# Mutating a minibinder against a phage structural protein

The target is a phage structural protein.

Target sequence: MAIPKSVANGMISGVVGEVSHFGPLRATSAVLDSADEKKNLFGLAYTYKDDSVESVQPGGNGAFAGIMINPKAYRIETEYARNGTQGEFLTMGELNVQLEESGTVNAPVIFSETDGKLSVKEKPATGDRVIGFVSRHLPSAETPNLCVLRLTEIPYPTPAPTGDA

Starting minibinder sequence: SKEDEQINAQIRLMLRQVRKDLRYIETTDDEREKQWYLEDAESILRLLEWYVEDSGSDEYRREYDELKREYERVKERFERENQ

Every structure here, and every call on whether a mutation helps, hurts or leaves binding alone, is computed rather than measured.

## Round 1: E39F

The E39F variant should bind less tightly than the starting design, our first template (the best design so far). In binder helix 2, E39 hydrogen-bonds to target S135 and has a backbone hydrogen bond with target R150. Phenylalanine instead rests against target N106 and R150. Those lost bonds may matter more than removing a negative charge near target E94.

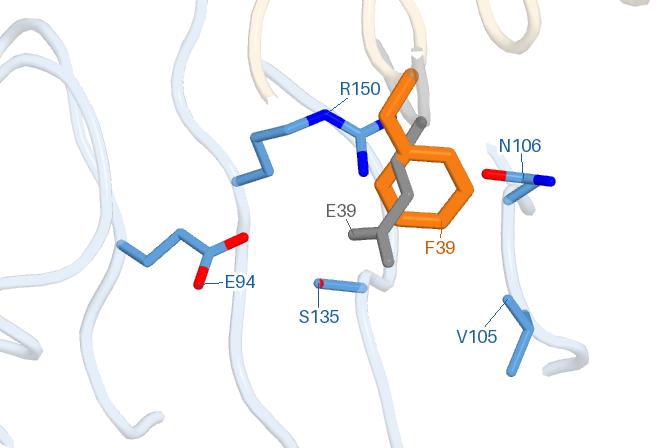
E39F, with the old side chain in gray, the new one in orange, and target residues including E94, S135 and R150 in blue. Here and below, any dashes link polar atoms that lie close in one sampled model; the description keeps to bonds found in a majority of the models.

## Round 2: D40E, E42A and Y51M

The predicted verdict on D40E, E42A and Y51M together is sharply reduced binding. In the template, D40 forms a salt bridge with target R150, E42 hydrogen-bonds to target N106, and Y51 has no lasting contact. The variant cannot be placed reliably on the target, and this round alone cannot assign blame.

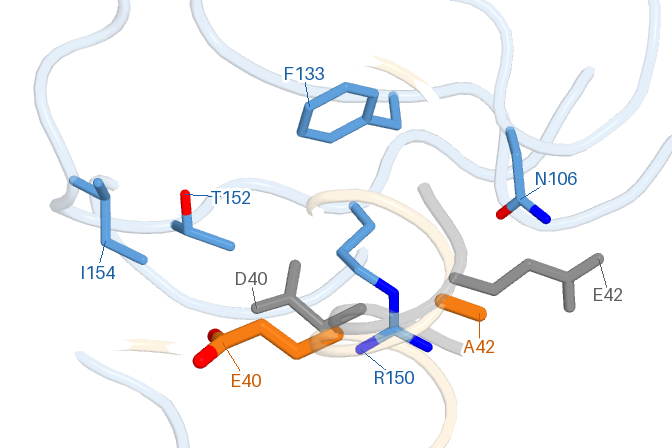
D40E and E42A near target N106, R150 and T152.

## Round 3: E42A

Between the template and the E42A variant, the better predicted binder is the template. Alanine gives up both packing and a hydrogen bond with target N106, suggesting that a polar side chain suits this spot. A new contact between binder Q17 and target I154 does not make up the difference.

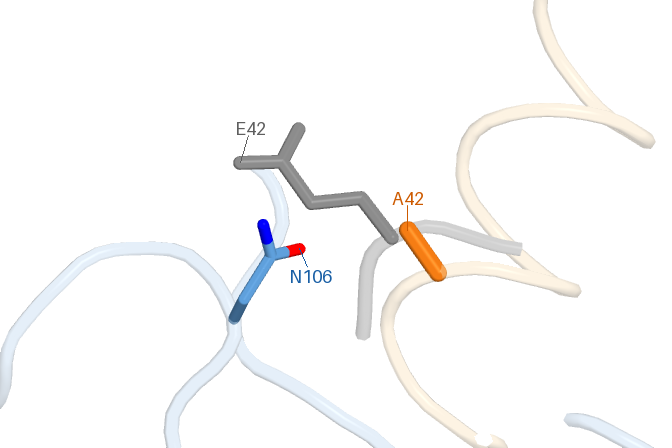
E42A beside target N106.

## Round 4: L47A

The L47A variant should bind more weakly than the template. L47, on binder helix 2, lies against target P124 and F133, whereas alanine only grazes these and P108. A methyl group is probably too small to cover this hydrophobic patch.

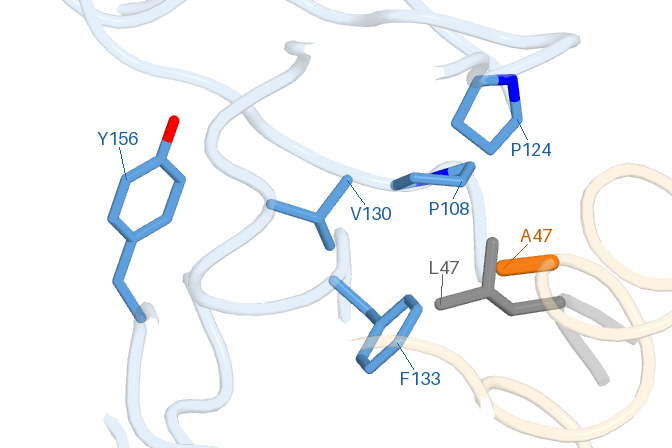
L47A facing target P108, P124 and F133.

## Round 5: E42N

For E42N, the computed verdict is essentially unchanged binding, so the template stays. Asparagine only brushes target N106, while binder W36 picks up target F22. The original hydrogen bond therefore looks dispensable, and the contacts do not fully explain why asparagine fares better than alanine.

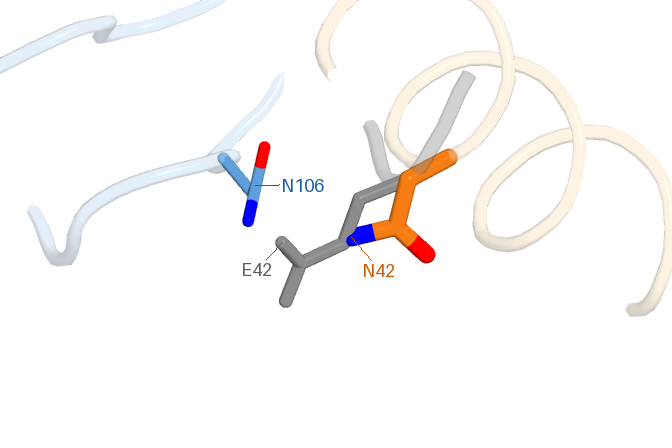
E42N next to target N106.

## Round 6: Q10F, M14E and E39D

Of the template and the variant carrying Q10F, M14E and E39D, the template is predicted to bind far better. On its helix 1, Q10 touches target P157 and M14 has no regular partner; on helix 2, E39 bonds with target S135 and R150. The variant yields no trustworthy binding arrangement, leaving the cause unresolved.

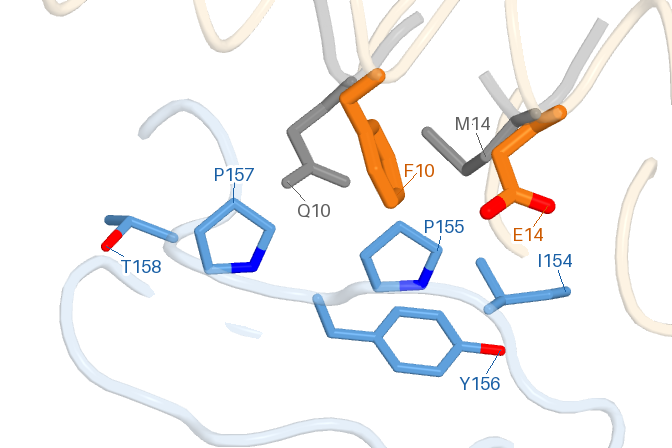
Q10F and M14E alongside target residues I154 to T158.

## Round 7: R32E, E39K and D40Q

Combining R32E, E39K and D40Q should weaken binding relative to the template. Binder position 32 loosens its contact with target F22, K39 loses the glutamate's hydrogen bonds, and Q40 sits against target T152 without the salt bridge to R150. Replacing two acids with a positive and a neutral side chain plausibly suits that target arginine poorly, though no mutation is isolated here.

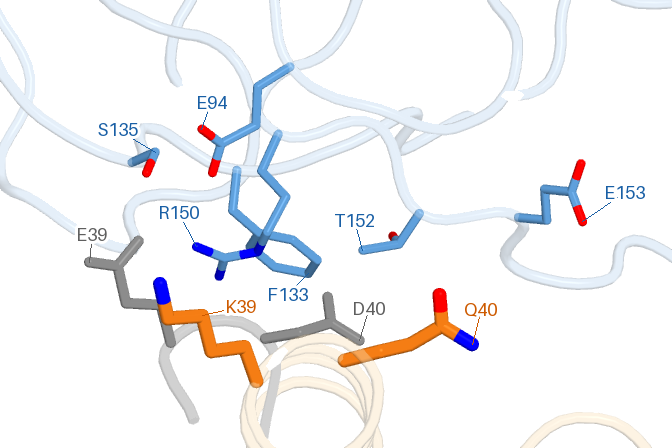
E39K and D40Q with target E94, R150 and T152.

## Round 8: D40E

The prediction for D40E alone is a large loss of binding. Binder D40 nestles against target R150 and pairs with its charge, but with glutamate no dependable complex emerges. Since the charge is the same, the extra methylene is the likely problem. This mutation could by itself account for round 2.

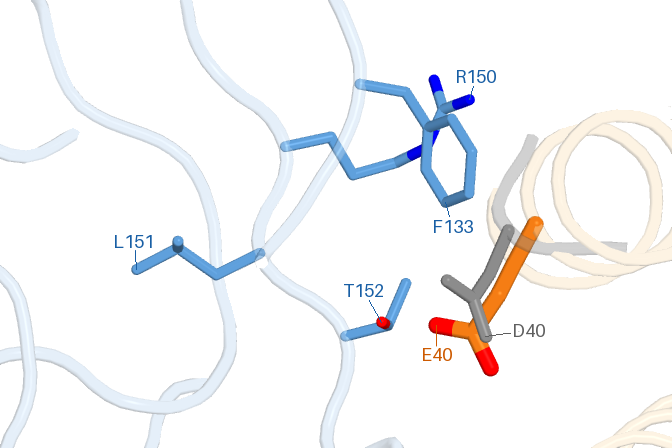
D40E among target F133, R150, L151 and T152.

## Round 9: L47E

Set against the L47E variant, the template is by far the better predicted binder. Leucine covers target P124 and F133, while the glutamate variant finds no convincing placement. Burying a carboxylate against nonpolar rings probably strips away its water without offering a partner in return.

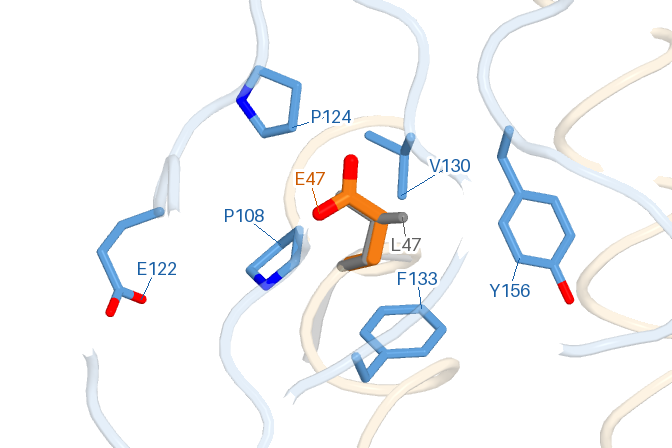
L47E, laid onto the earlier design's pose, near target P108, P124, V130 and F133.

## Round 10: Y51F

The Y51F variant should bind about as well as the template, and is not carried forward. Y51, on binder helix 2, has no persistent target contact, and phenylalanine merely skims target P124. The hydroxyl group seems to matter little.

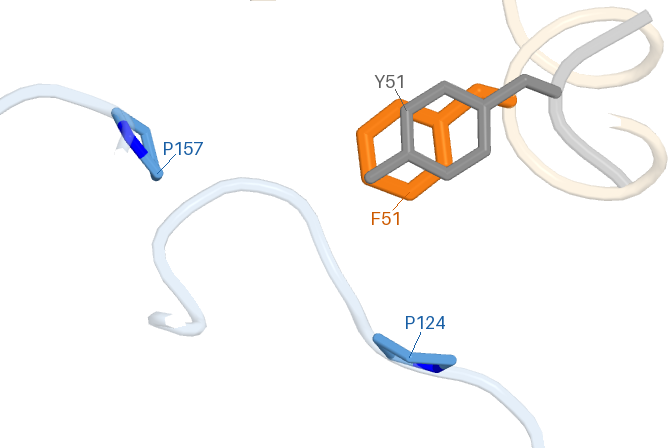
Y51F with target P124 and P157.

## Round 11: Q10F, K20Y and E33R

The modelled verdict on Q10F, K20Y and E33R is reduced binding. Binder F10 keeps target P157 and adds Y156, and R33 comes into faint contact with target P24. Y20, however, loses the lysine's salt bridge to target E153. That is a plausible cause, although the three effects cannot be separated.

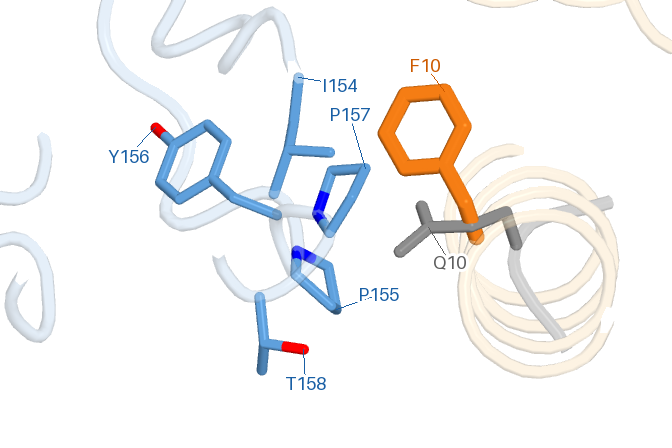
Q10F near target Y156 and P157.

## Round 12: Y24R

Of the template and the Y24R variant, the far better predicted binder is the variant. Y24, on binder helix 1, makes no steady contact. Arginine forms a salt bridge to target E153, which also gains a hydrogen bond from binder Q17. A long, positive side chain appears well matched to this acid. Y24R joins the template.

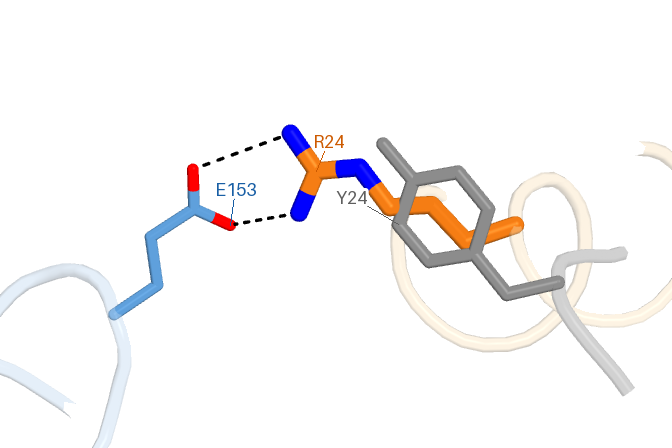
Y24R beside target E153.

## Round 13: W36F, Y37W and I44L

With W36F, Y37W and I44L, the design should bind about as tightly as the new template. Binder F36 retains target P24, G93, E94 and R150 but lets go of G23 and M92. W37 keeps target P24 and adds M92, while L44 meets target F133 as isoleucine does. These helix 2 swaps may simply redistribute similar packing, and the set is not adopted.

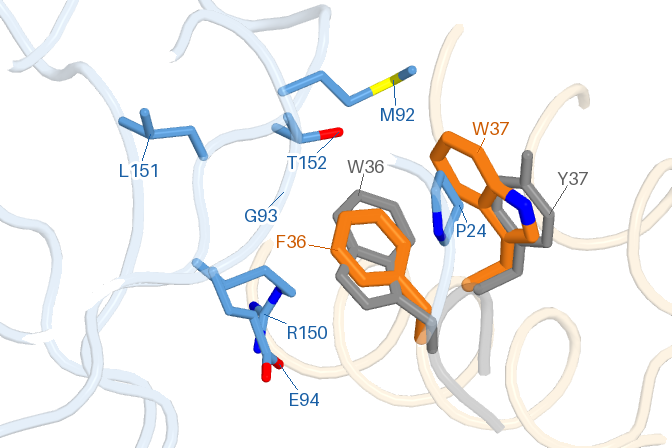
W36F and Y37W with target P24, M92, E94 and R150.

## Round 14: D40E alongside R24

On the template containing R24, the computed verdict on D40E is again greatly reduced binding. This time the contacts offer a clue. Glutamate leaves target R150, leans on T152 and hydrogen-bonds to the backbone of E153, close to that residue's negative charge. The longer side chain seems to carry its carboxylate into a less favorable spot.

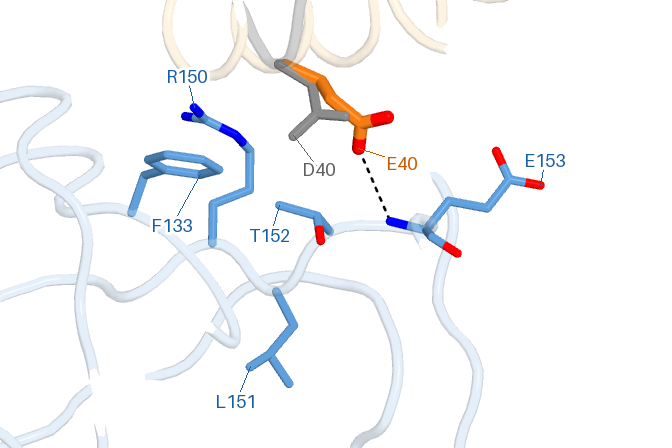
D40E near target R150, T152 and E153.

## Round 15: E33N, W36F and S43N

Between the template and the variant with E33N, W36F and S43N, the variant is expected to bind better. Binder N33 settles onto target P24, which glutamate hardly reaches. F36 keeps the tryptophan's contacts except target G23. N43 preserves the hydrogen bonds to target N106 and R150 and the contact with F133, and adds packing against N106.

Closer overall packing may explain the gain, but no single mutation can take credit. Notably, binder D40 loses its salt bridge to target R150, so that pairing appears optional. All three mutations enter the template.

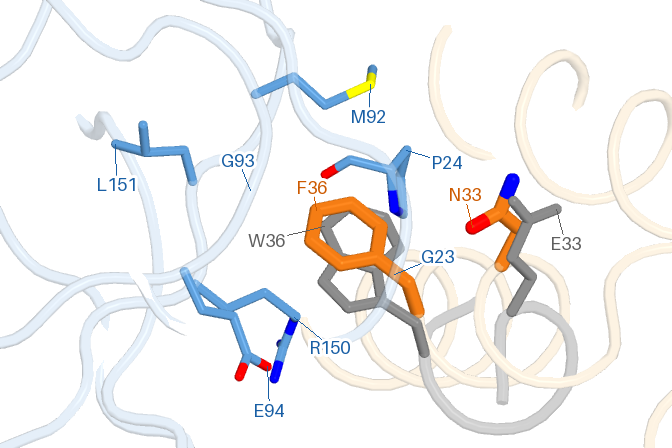
W36F and E33N with target G23, P24, M92 and R150.

## Round 16: Q10E

The Q10E variant should bind more tightly than the template, and it takes over that role. Glutamine and glutamate both lie against target Y156 from helix 1, and binder L13 loses its contact with target P157. The contacts do not explain the improvement.

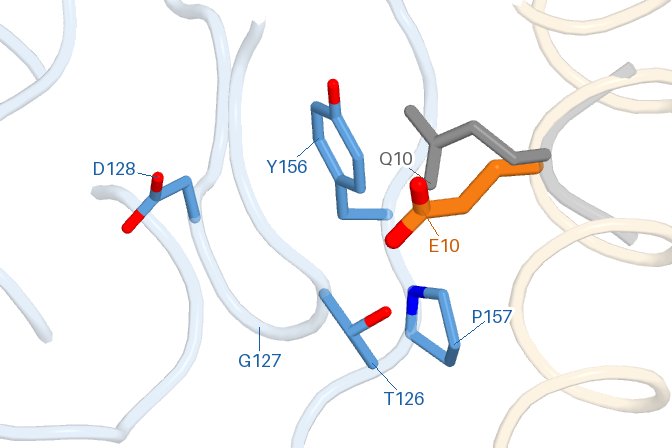
Q10E near target T126, Y156 and P157.

## Round 17: K20H

The predicted verdict on K20H is much weaker binding, so lysine stays. Binder K20 forms a salt bridge with target E153, which histidine scarcely touches. Helix 1 also loses packing at Q6, L13 and Q17, although binder D40 regains its bridge to target R150. Shorter and mostly neutral, histidine probably cannot supply the charge pairing, which tyrosine also lacks in round 11.

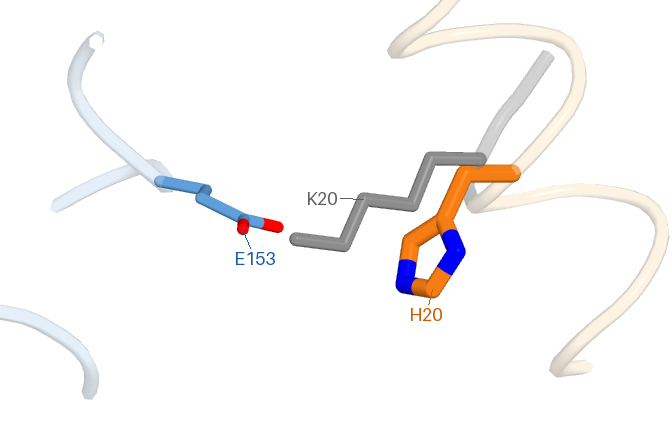
K20H beside target E153.

## The final design

The best design carries Q10E, Y24R, E33N, W36F and S43N, and is predicted to bind far better than the start, with a confidently modelled interface.

Final sequence: SKEDEQINAEIRLMLRQVRKDLRRIETTDDERNKQFYLEDAENILRLLEWYVEDSGSDEYRREYDELKREYERVKERFERENQ

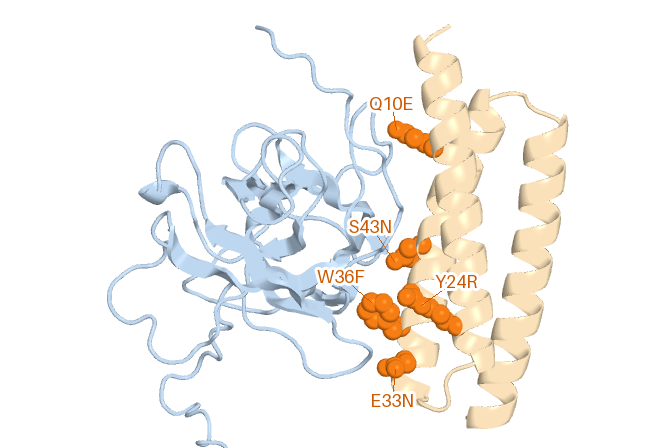
The whole final complex, with the target in pale blue, the binder in pale orange and the side chains that differ from the start as orange spheres.

## What this target wants from a binder

On binder helix 1, the predictions favor long, positive side chains at positions 20 and 24, both paired with target E153. L13 and Q17 line the target stretch from E153 to Y156, and glutamate is preferred to glutamine at binder position 10, for unclear reasons.

On helix 2, they favor an aromatic ring at position 36, against target P24, G93, E94 and R150. Substantial hydrophobic side chains suit positions 44 and 47, which cover target F133, with L47 also reaching P124. The polar positions do well with asparagine at 43, bonded to target N106 and R150, glutamate at 39 and the short aspartate at 40. Binder N33, F36 and N43 are supported as an improvement only as a set.

The predictions argue against shrinking or charging binder L47, placing phenylalanine at 39 or alanine at 42, and removing the positive charge at 20. They also warn against lengthening D40 to glutamate, a conservative-looking mutation that sharply lowers modelled binding each time it appears.